A tyrosine on a strand of the target, a NIPSNAP domain-containing protein from a Chloroflexota bacterium, meets the starting nanobody in two ways: it hydrogen-bonds to the CDR3 backbone and nestles against a methionine. The rest of the site is largely helical, mixing charged and nonpolar side chains. All structures and outcomes here come from computation, and none has been measured in the laboratory.

The target sequence is MITELRRYRIRPGSMESWLAFFAEAARENERHGIRVEYAGVDTETGTFVWLRSFTDEADRVRRKAAFYGSDWWLEREAFAMDHVVEYDVTFLDAAFVSRGGPVEAAPWPASGAPAGSNPDGPPDGWVRSSRATFVRSRSGTEES

The starting nanobody is EVQLVESGGGLVQAGGSLRLSCVASGINANLKFVAWYRQPPGNERDWVATITNKGIVYADSVKGRFTVSRDNAKNTLYLQMNSLEPEDTATYYCWDELRMIWGQGTLVTVSS

Predicted complex (target, then binder):
């Protein structure tokens, strides 16, 4: 399993807009078979941190090719990258795996917000924390 | 700032060959994780091949006909295209994965 640790410094004042976009982007990653494991915000530095995982290098190459070559991404690339002042990527091999095993895969919200949530609410299969942080639920069903 | 510039496109007969180049320029312009894509007229951008530190992965549609190589001294990625078919007609782009930047593209037209 290969995991990408991605850290983005978000342009001041743009974090809410970024989080709304990322909810859609995370779902689009999942539609391409890319598991989004975690996303969180360091509010003190304006840094957005997220993890996505792949079976191996060939899987990583193919799934990312499908995502970044898609019309969905190409139409949104300029908007997305306007939020990001700088970023880096670190490739990780798994050292420890969650005691409960992989989080059950669930689709992120489709177009529009999930029922009973605001536009900035977490994607389907994730639970909202007290901060602008999303964690994948064990059941893939969100509980408020 | 790093820039990618493709070249080598043109008109070629079916069954012919072309070699495309993608040159990276700028400070720290190394090519570690780079890909070729193509966009046929009126269609989505399709992945062709990717080179990484672990090797090269090809799309099934081009295996055996296309070959990617890299010259690190020149910061240049190559795409050798053989046995070209009209369906290979597209604008060809290189993409740097780590910088998330595209080249401007080079047009390949394969006539029957």
């Amino acid at each position: 399993m290969i995991t990408e640790l991605r850290r983005y410094r978000i342009r001041p004042g743009s974090m809410e807009s970024w989080l709304a976009f990322f909810a859609e982007a995370a779902r689009e990653n999942e539609r391409h078979g890319i598991r989004v494991e975690y996303a969180g915000v360091d509010t003190e530095t304006g840094t957005f941190v997220w993890l996505r995982s792949f079976t191996d290098e060939a899987d990583r190459v193919r799934r990312k090719a499908a995502f970044y070559g898609s019309d969905w991404w190409l139409e949104r690339e300029a908007f997305a990258m306007d939020h990001v002042v700088e970023y880096d990527v670190t490739f990780l091999d798994a050292a420890f795996v969650s005691r409960g095993g992989p989080v059950e895969a669930a689709p992120w919200p489709a177009s529009g917000a999930p029922a009973g949530s605001n536009p900035d609410g977490p994607p389907d299969g994730w639970v909202r924390s007290s901060r602008a942080t999303f964690v994948r639920s064990r059941s893939g069903t969100e509980e408020s | 700032e790093v820039q990618l510039v493709e070249s080598g496109g043109g008109l070629v007969q079916a069954g012919g060959s072309l070699r495309l180049s993608c040159v990276a320029s700028g400070i720290n312009a190394n090519l570690k994780f780079v890909a070729w894509y193509r966009q046929p007229p009126g269609n989505e951008r399709d992945w062709v091949a990717t080179i990484t530190n672990k090797g090269i992965v090809y799309a099934d549609s081009v295996k055996g006909r296309f070959t990617v190589s890299r010259d690190n001294a020149k910061n240049t990625l190559y795409l050798q295209m053989n046995s070209l078919e009209p369906e290979d007609t597209a604008t060809y782009y290189c993409w740097d994965e780590l910088r998330m930047i595209w080249g401007q593209g080079t047009l390949v037209t394969v006539s029957s």

Residues are numbered sequentially along each chain, without an antibody numbering scheme. Each step mutates the template, the best design so far, and is compared with it.

What happens when Glu97Asp shortens an acidic side chain in the binder's CDR3? The result is a predicted loss. Glu97 forms salt bridges with the target's Arg60 and Lys64 and also lies against Lys64. Aspartate keeps the bridges, and remains near the like-charged target Glu4, but gives up that packing. Elsewhere, binder Tyr37 loses its hydrogen bond to the backbone of target Ala65. Glutamate's extra methylene probably lets the charges pair while the rest of the interface stays seated.

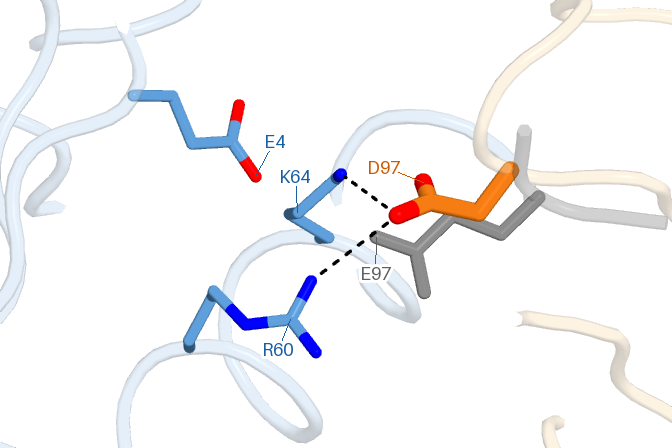
Glu97Asp is shown with target Glu4, Arg60 and Lys64, with the old side chain gray, the new one orange and the target's residues blue. The close-ups each come from a single predicted structure, whose polar contacts are dashed; the text goes by what most predictions agree on, which may be fewer bonds.

How does CDR3 respond to Met100Asp? A large loss is predicted. The binder's methionine sits among the target's Tyr68, Trp73, Met81 and Tyr87, the tyrosine met at the outset. The mutant cannot be placed reliably on the target, so its contacts are unknown. A likely cause is the cost of stripping water from a carboxylate to bury it among aromatic and nonpolar groups.

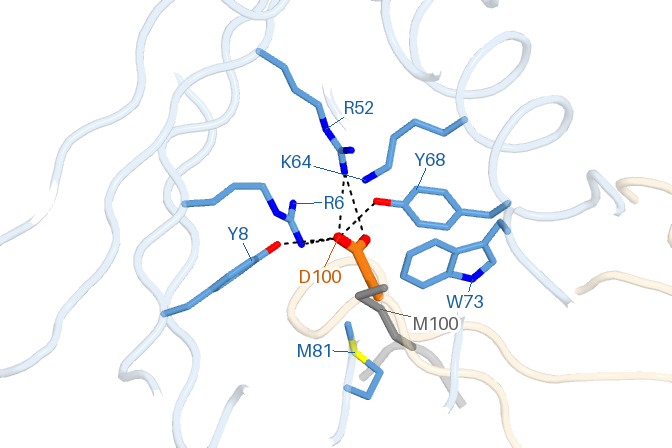
Met100Asp is shown with target residues including Tyr68, Trp73 and Met81.

What comes of pairing Phe33Met in CDR1 with Glu97Pro in CDR3? Together they are predicted to be strongly deleterious, and no dependable binding geometry emerges. In the template, Phe33 rests against target Arg60 and Phe91. Methionine lacks its flat ring, while proline cannot make the salt bridges of Glu97 and constrains the backbone. Either mutation could be responsible.

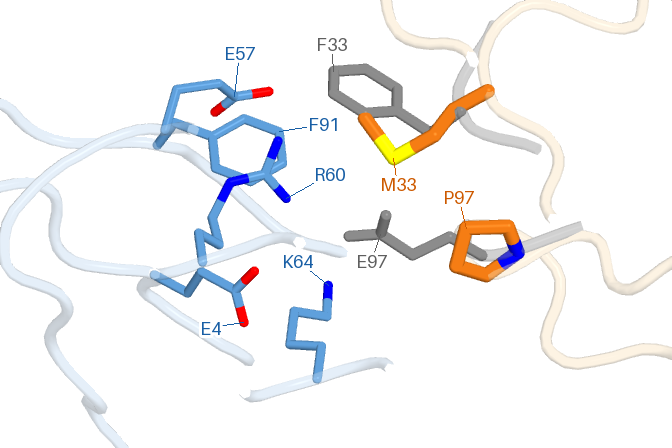
Phe33Met and Glu97Pro are shown with target residues including Arg60, Lys64 and Phe91.

What about Leu98Ile, which exchanges a CDR3 residue for its isomer? This brings a large predicted loss, with the binder's placement left uncertain. Leu98 touches target Phe91 while its backbone hydrogen-bonds to target Tyr87. Isoleucine is similarly hydrophobic but branches closer to the backbone, which suggests that shape matters here.

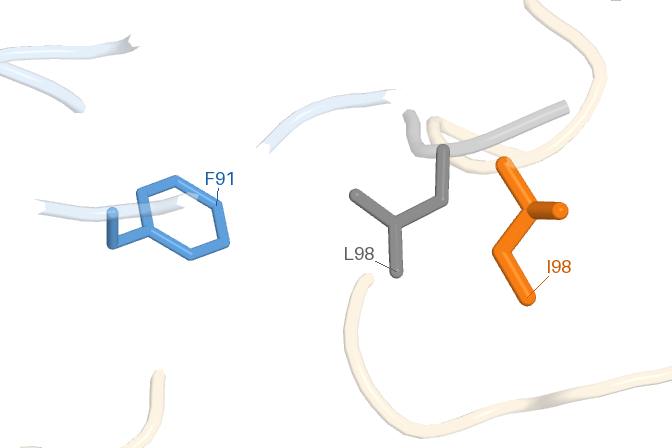
Leu98Ile is laid onto the earlier design's pose, beside target Phe91.

How do Thr50Arg in CDR2 and Leu98Met in CDR3 fare together? The pair is predicted to be highly deleterious, and the model finds no convincing way to dock it. The small Thr50 lies against target Val61, where a long cation could be crowded and repelled by the target's neighbouring Arg62 and Lys64. Methionine, meanwhile, may fit target Phe91 less well than leucine does. This step cannot separate the two effects.

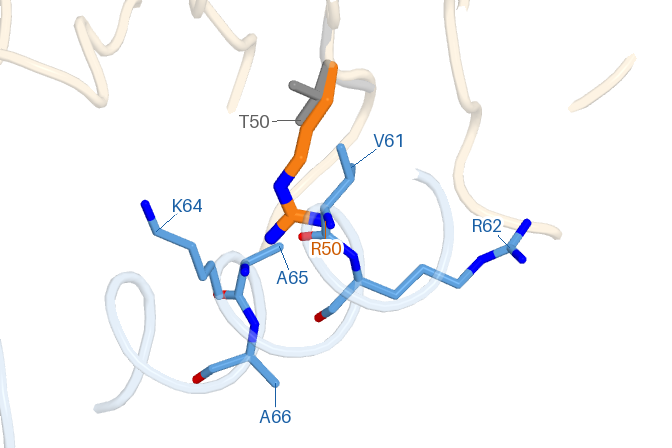
Thr50Arg is laid onto the earlier design's pose, near target Val61, Arg62 and Lys64.

And if Leu98Phe is combined with Met100Ile, keeping both CDR3 positions hydrophobic? The predicted loss is large, again without a trustworthy model of the complex. Phenylalanine adds bulk where leucine meets target Phe91, and isoleucine lacks the flexible reach of methionine toward target Tyr68 and Trp73. Neither can be blamed alone, but hydrophobicity by itself seems insufficient for this loop.

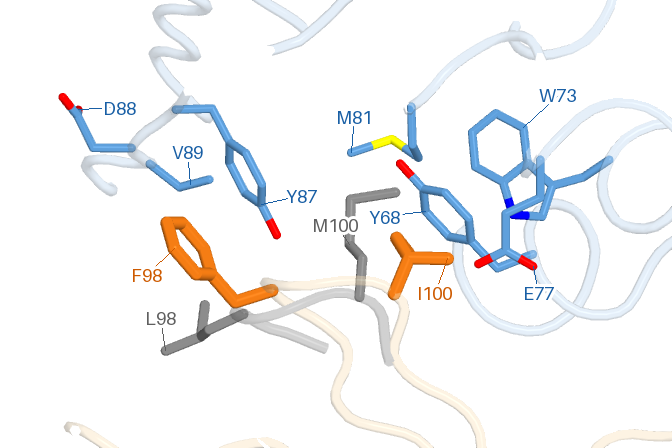
Leu98Phe and Met100Ile are laid onto the earlier design's pose, with target residues including Tyr68, Trp73, Met81 and Tyr87.

What follows from Asn53Lys in CDR2 together with Trp95Leu in CDR3? A large predicted loss follows. Asn53 only grazes target Glu57, whereas lysine forms a salt bridge with target Asp93 and a hydrogen bond to the backbone of target Phe91. However, Leu95 loses the contact that tryptophan makes with target Tyr68, the binder shifts, and its Tyr37 parts from target Ala65. New polar contacts need not mean a better interface, though the blame cannot be assigned to one mutation.

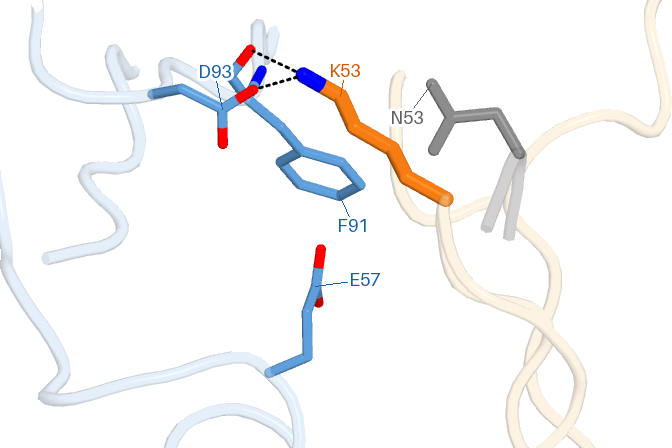
Asn53Lys is shown with target Glu57, Phe91 and Asp93, with the old binder laid onto the new pose.

Where does Asn53Asp lead on its own? It gives a predicted gain, and this design becomes the template. Aspartate has nearly the shape of asparagine but adds a negative charge close to target Glu57, and binder Phe33 loses touch with target Arg60. Neither change looks favorable, so the contacts at this step do not explain the gain.

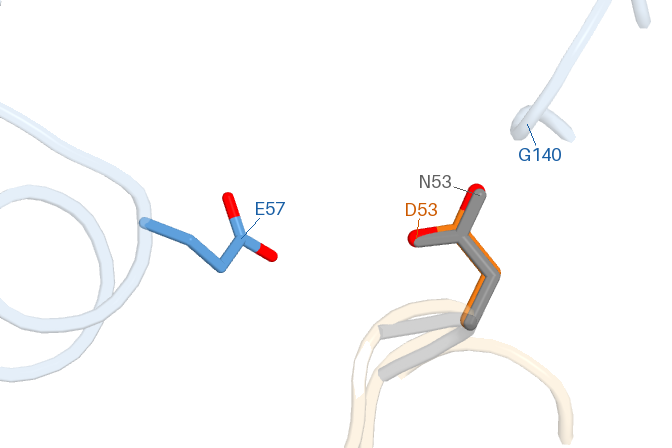
Asn53Asp is shown with target Glu57 and Gly140, with the old binder laid onto the new pose.

What does Gly55Leu do, by giving this CDR2 position a side chain? It is predicted to be deleterious. Glycine has no lasting contact with the target, while leucine reaches the target's Glu57 and Ala58. The binder shifts, however, and its Asp53 moves away from target Glu57. The loop may need glycine's backbone freedom, or the added bulk may push it out of place.

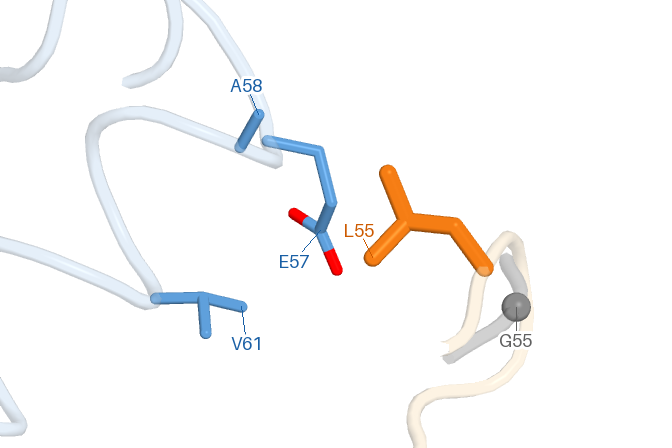
Gly55Leu is shown with target Glu57, Ala58 and Val61.

How does Gly55Leu behave with its neighbour changed too, by Lys54Arg? The combination is also a predicted loss. Arginine lies against target Glu57 just as lysine does, Leu55 again meets target Glu57 and Ala58, and the binder again shifts. The leucine is the likelier cause, since it produces a loss alone, and exchanging one cation for another does not rescue it.

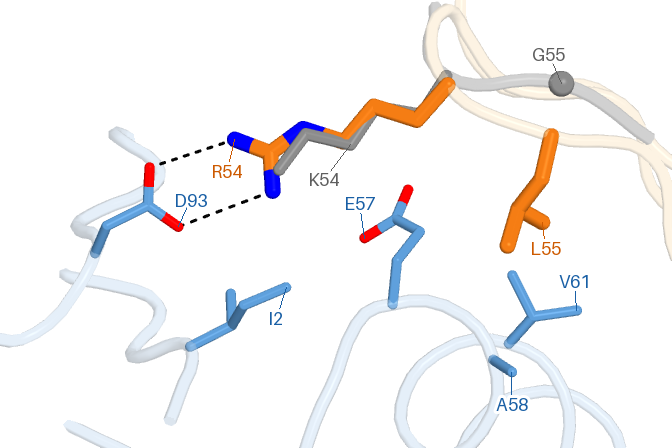
Lys54Arg and Gly55Leu are shown with target residues including Glu57, Ala58 and Val61.

What is the effect of Lys32Asp in CDR1 with Val57Leu in CDR2? The pair is predicted to be beneficial, and both mutations join Asn53Asp in the template. Binder Val57 touches target Val61, and the longer leucine covers target Ala58 as well, extending nonpolar contact along the helix. Neither lysine nor aspartate at position 32 engages the target consistently. The packing is the more visible explanation, but the charge reversal could contribute from a distance, and neither mutation is tested alone.

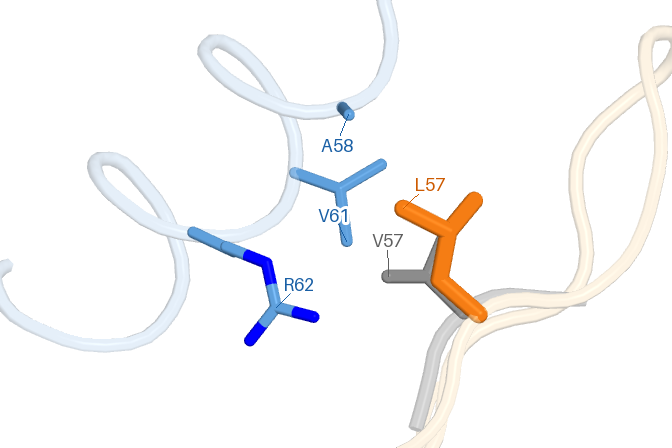
Val57Leu is shown with target Ala58, Val61 and Arg62.

What happens when Asp53Gln puts a longer, neutral side chain in CDR2? The outcome is a large predicted loss. In the current template, Asp53 forms a salt bridge with target Arg131, despite sitting near target Glu57. Glutamine holds no contact with the target, and binder Thr52 loses its hydrogen bond to that glutamate. New framework contacts with target Gly69 and Ser70 do not compensate. A short, acidic side chain appears to suit position 53, which would also fit its earlier advantage over asparagine.

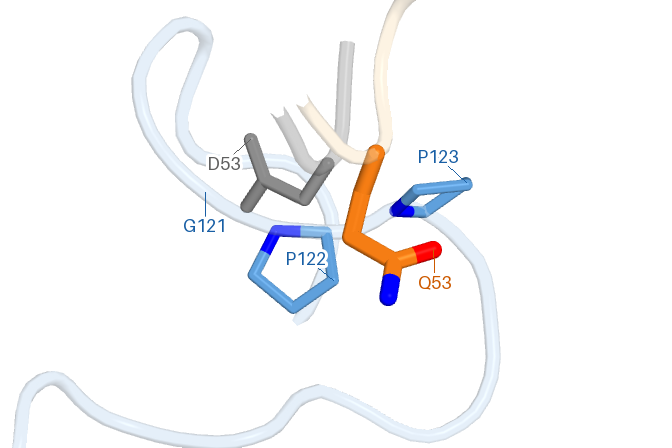
Asp53Gln is shown with target Gly121, Pro122 and Pro123, with the old binder laid onto the new pose.

How does the template take Phe33Val in CDR1 with Thr52His in CDR2? These are predicted to be strongly deleterious. Valine no longer reaches target Phe91, and histidine merely brushes target Glu57, which threonine both touches and hydrogen-bonds. The binder shifts, and its Lys54 also leaves that glutamate. Both sites lose contacts, so either may account for the result.

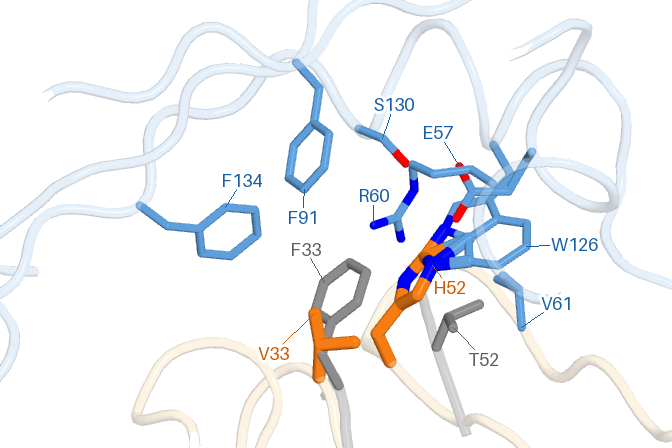
Phe33Val and Thr52His are shown with target residues including Glu57, Val61 and Phe91.

What if the same positions both receive leucine, as Phe33Leu and Thr52Leu? A large loss is predicted here too. Leu33 keeps contact with target Phe91, and Leu52 lies against target Glu57 and Val61 but cannot donate threonine's side-chain hydrogen bond. The binder shifts, drawing its Asp53 and Lys54 away from target Glu57. Both replacements for Thr52 lose that bond, hinting that it positions CDR2, although Phe33 changes alongside it each time.

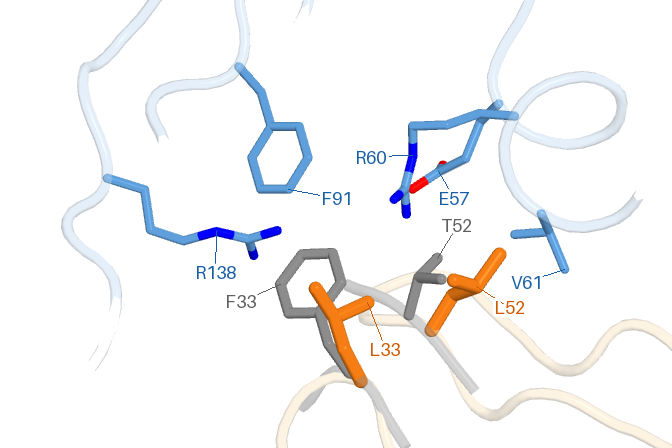
Phe33Leu and Thr52Leu are shown with target residues including Glu57, Val61 and Phe91.

What does a positive charge in CDR3 bring, through Leu98Lys? It brings a predicted loss. In this template Leu98 contacts both Phe91 and Phe134 of the target. Lysine preserves the backbone hydrogen bond to target Tyr87 but loses both rings, and binder Tyr37 again loses its bond to target Ala65. Taken with the isoleucine result, this suggests that the position calls for leucine's shape as well as its nonpolar character.

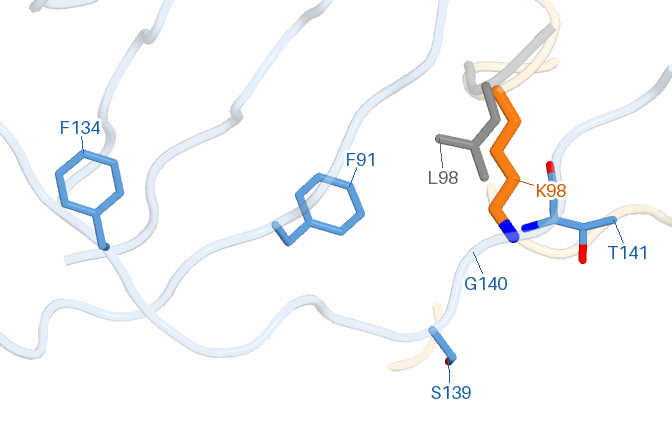
Leu98Lys is shown with target residues including Phe91 and Phe134.

The best design overall carries Lys32Asp, Asn53Asp and Val57Leu. It represents a large predicted gain over the start, and its interface is modelled with confidence.

Its sequence is EVQLVESGGGLVQAGGSLRLSCVASGINANLDFVAWYRQPPGNERDWVATITDKGILYADSVKGRFTVSRDNAKNTLYLQMNSLEPEDTATYYCWDELRMIWGQGTLVTVSS

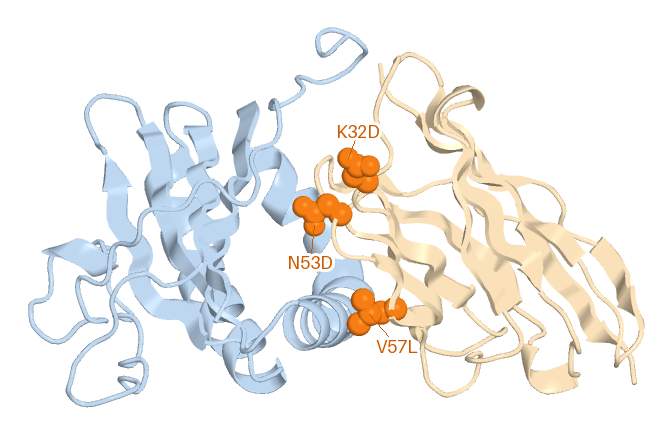
The whole final complex is shown with the target pale blue, the binder pale orange and the side chains that differ from the start as orange spheres.

For this target, the predictions favor a closely fitted CDR3: leucine at 98 against the target's Phe91 and Phe134, methionine at 100 among its Tyr68, Trp73, Met81 and Tyr87, and a full-length glutamate at 97 for its Arg60 and Lys64. In CDR2 they favor aspartate at 53, within reach of target Arg131, and glycine at 55. Leucine at 57, covering target Ala58 and Val61, is favored in combination with aspartate at 32.

With less certainty, because they change only in pairs, the predictions support keeping the binder's aromatic Phe33 and Trp95, its small Thr50, and the hydroxyl of Thr52 that bonds to target Glu57. They disfavor charge at 98 or 100, reshaping the hydrophobic side chains of CDR3, and mutations that add contacts while shifting the binder from its position.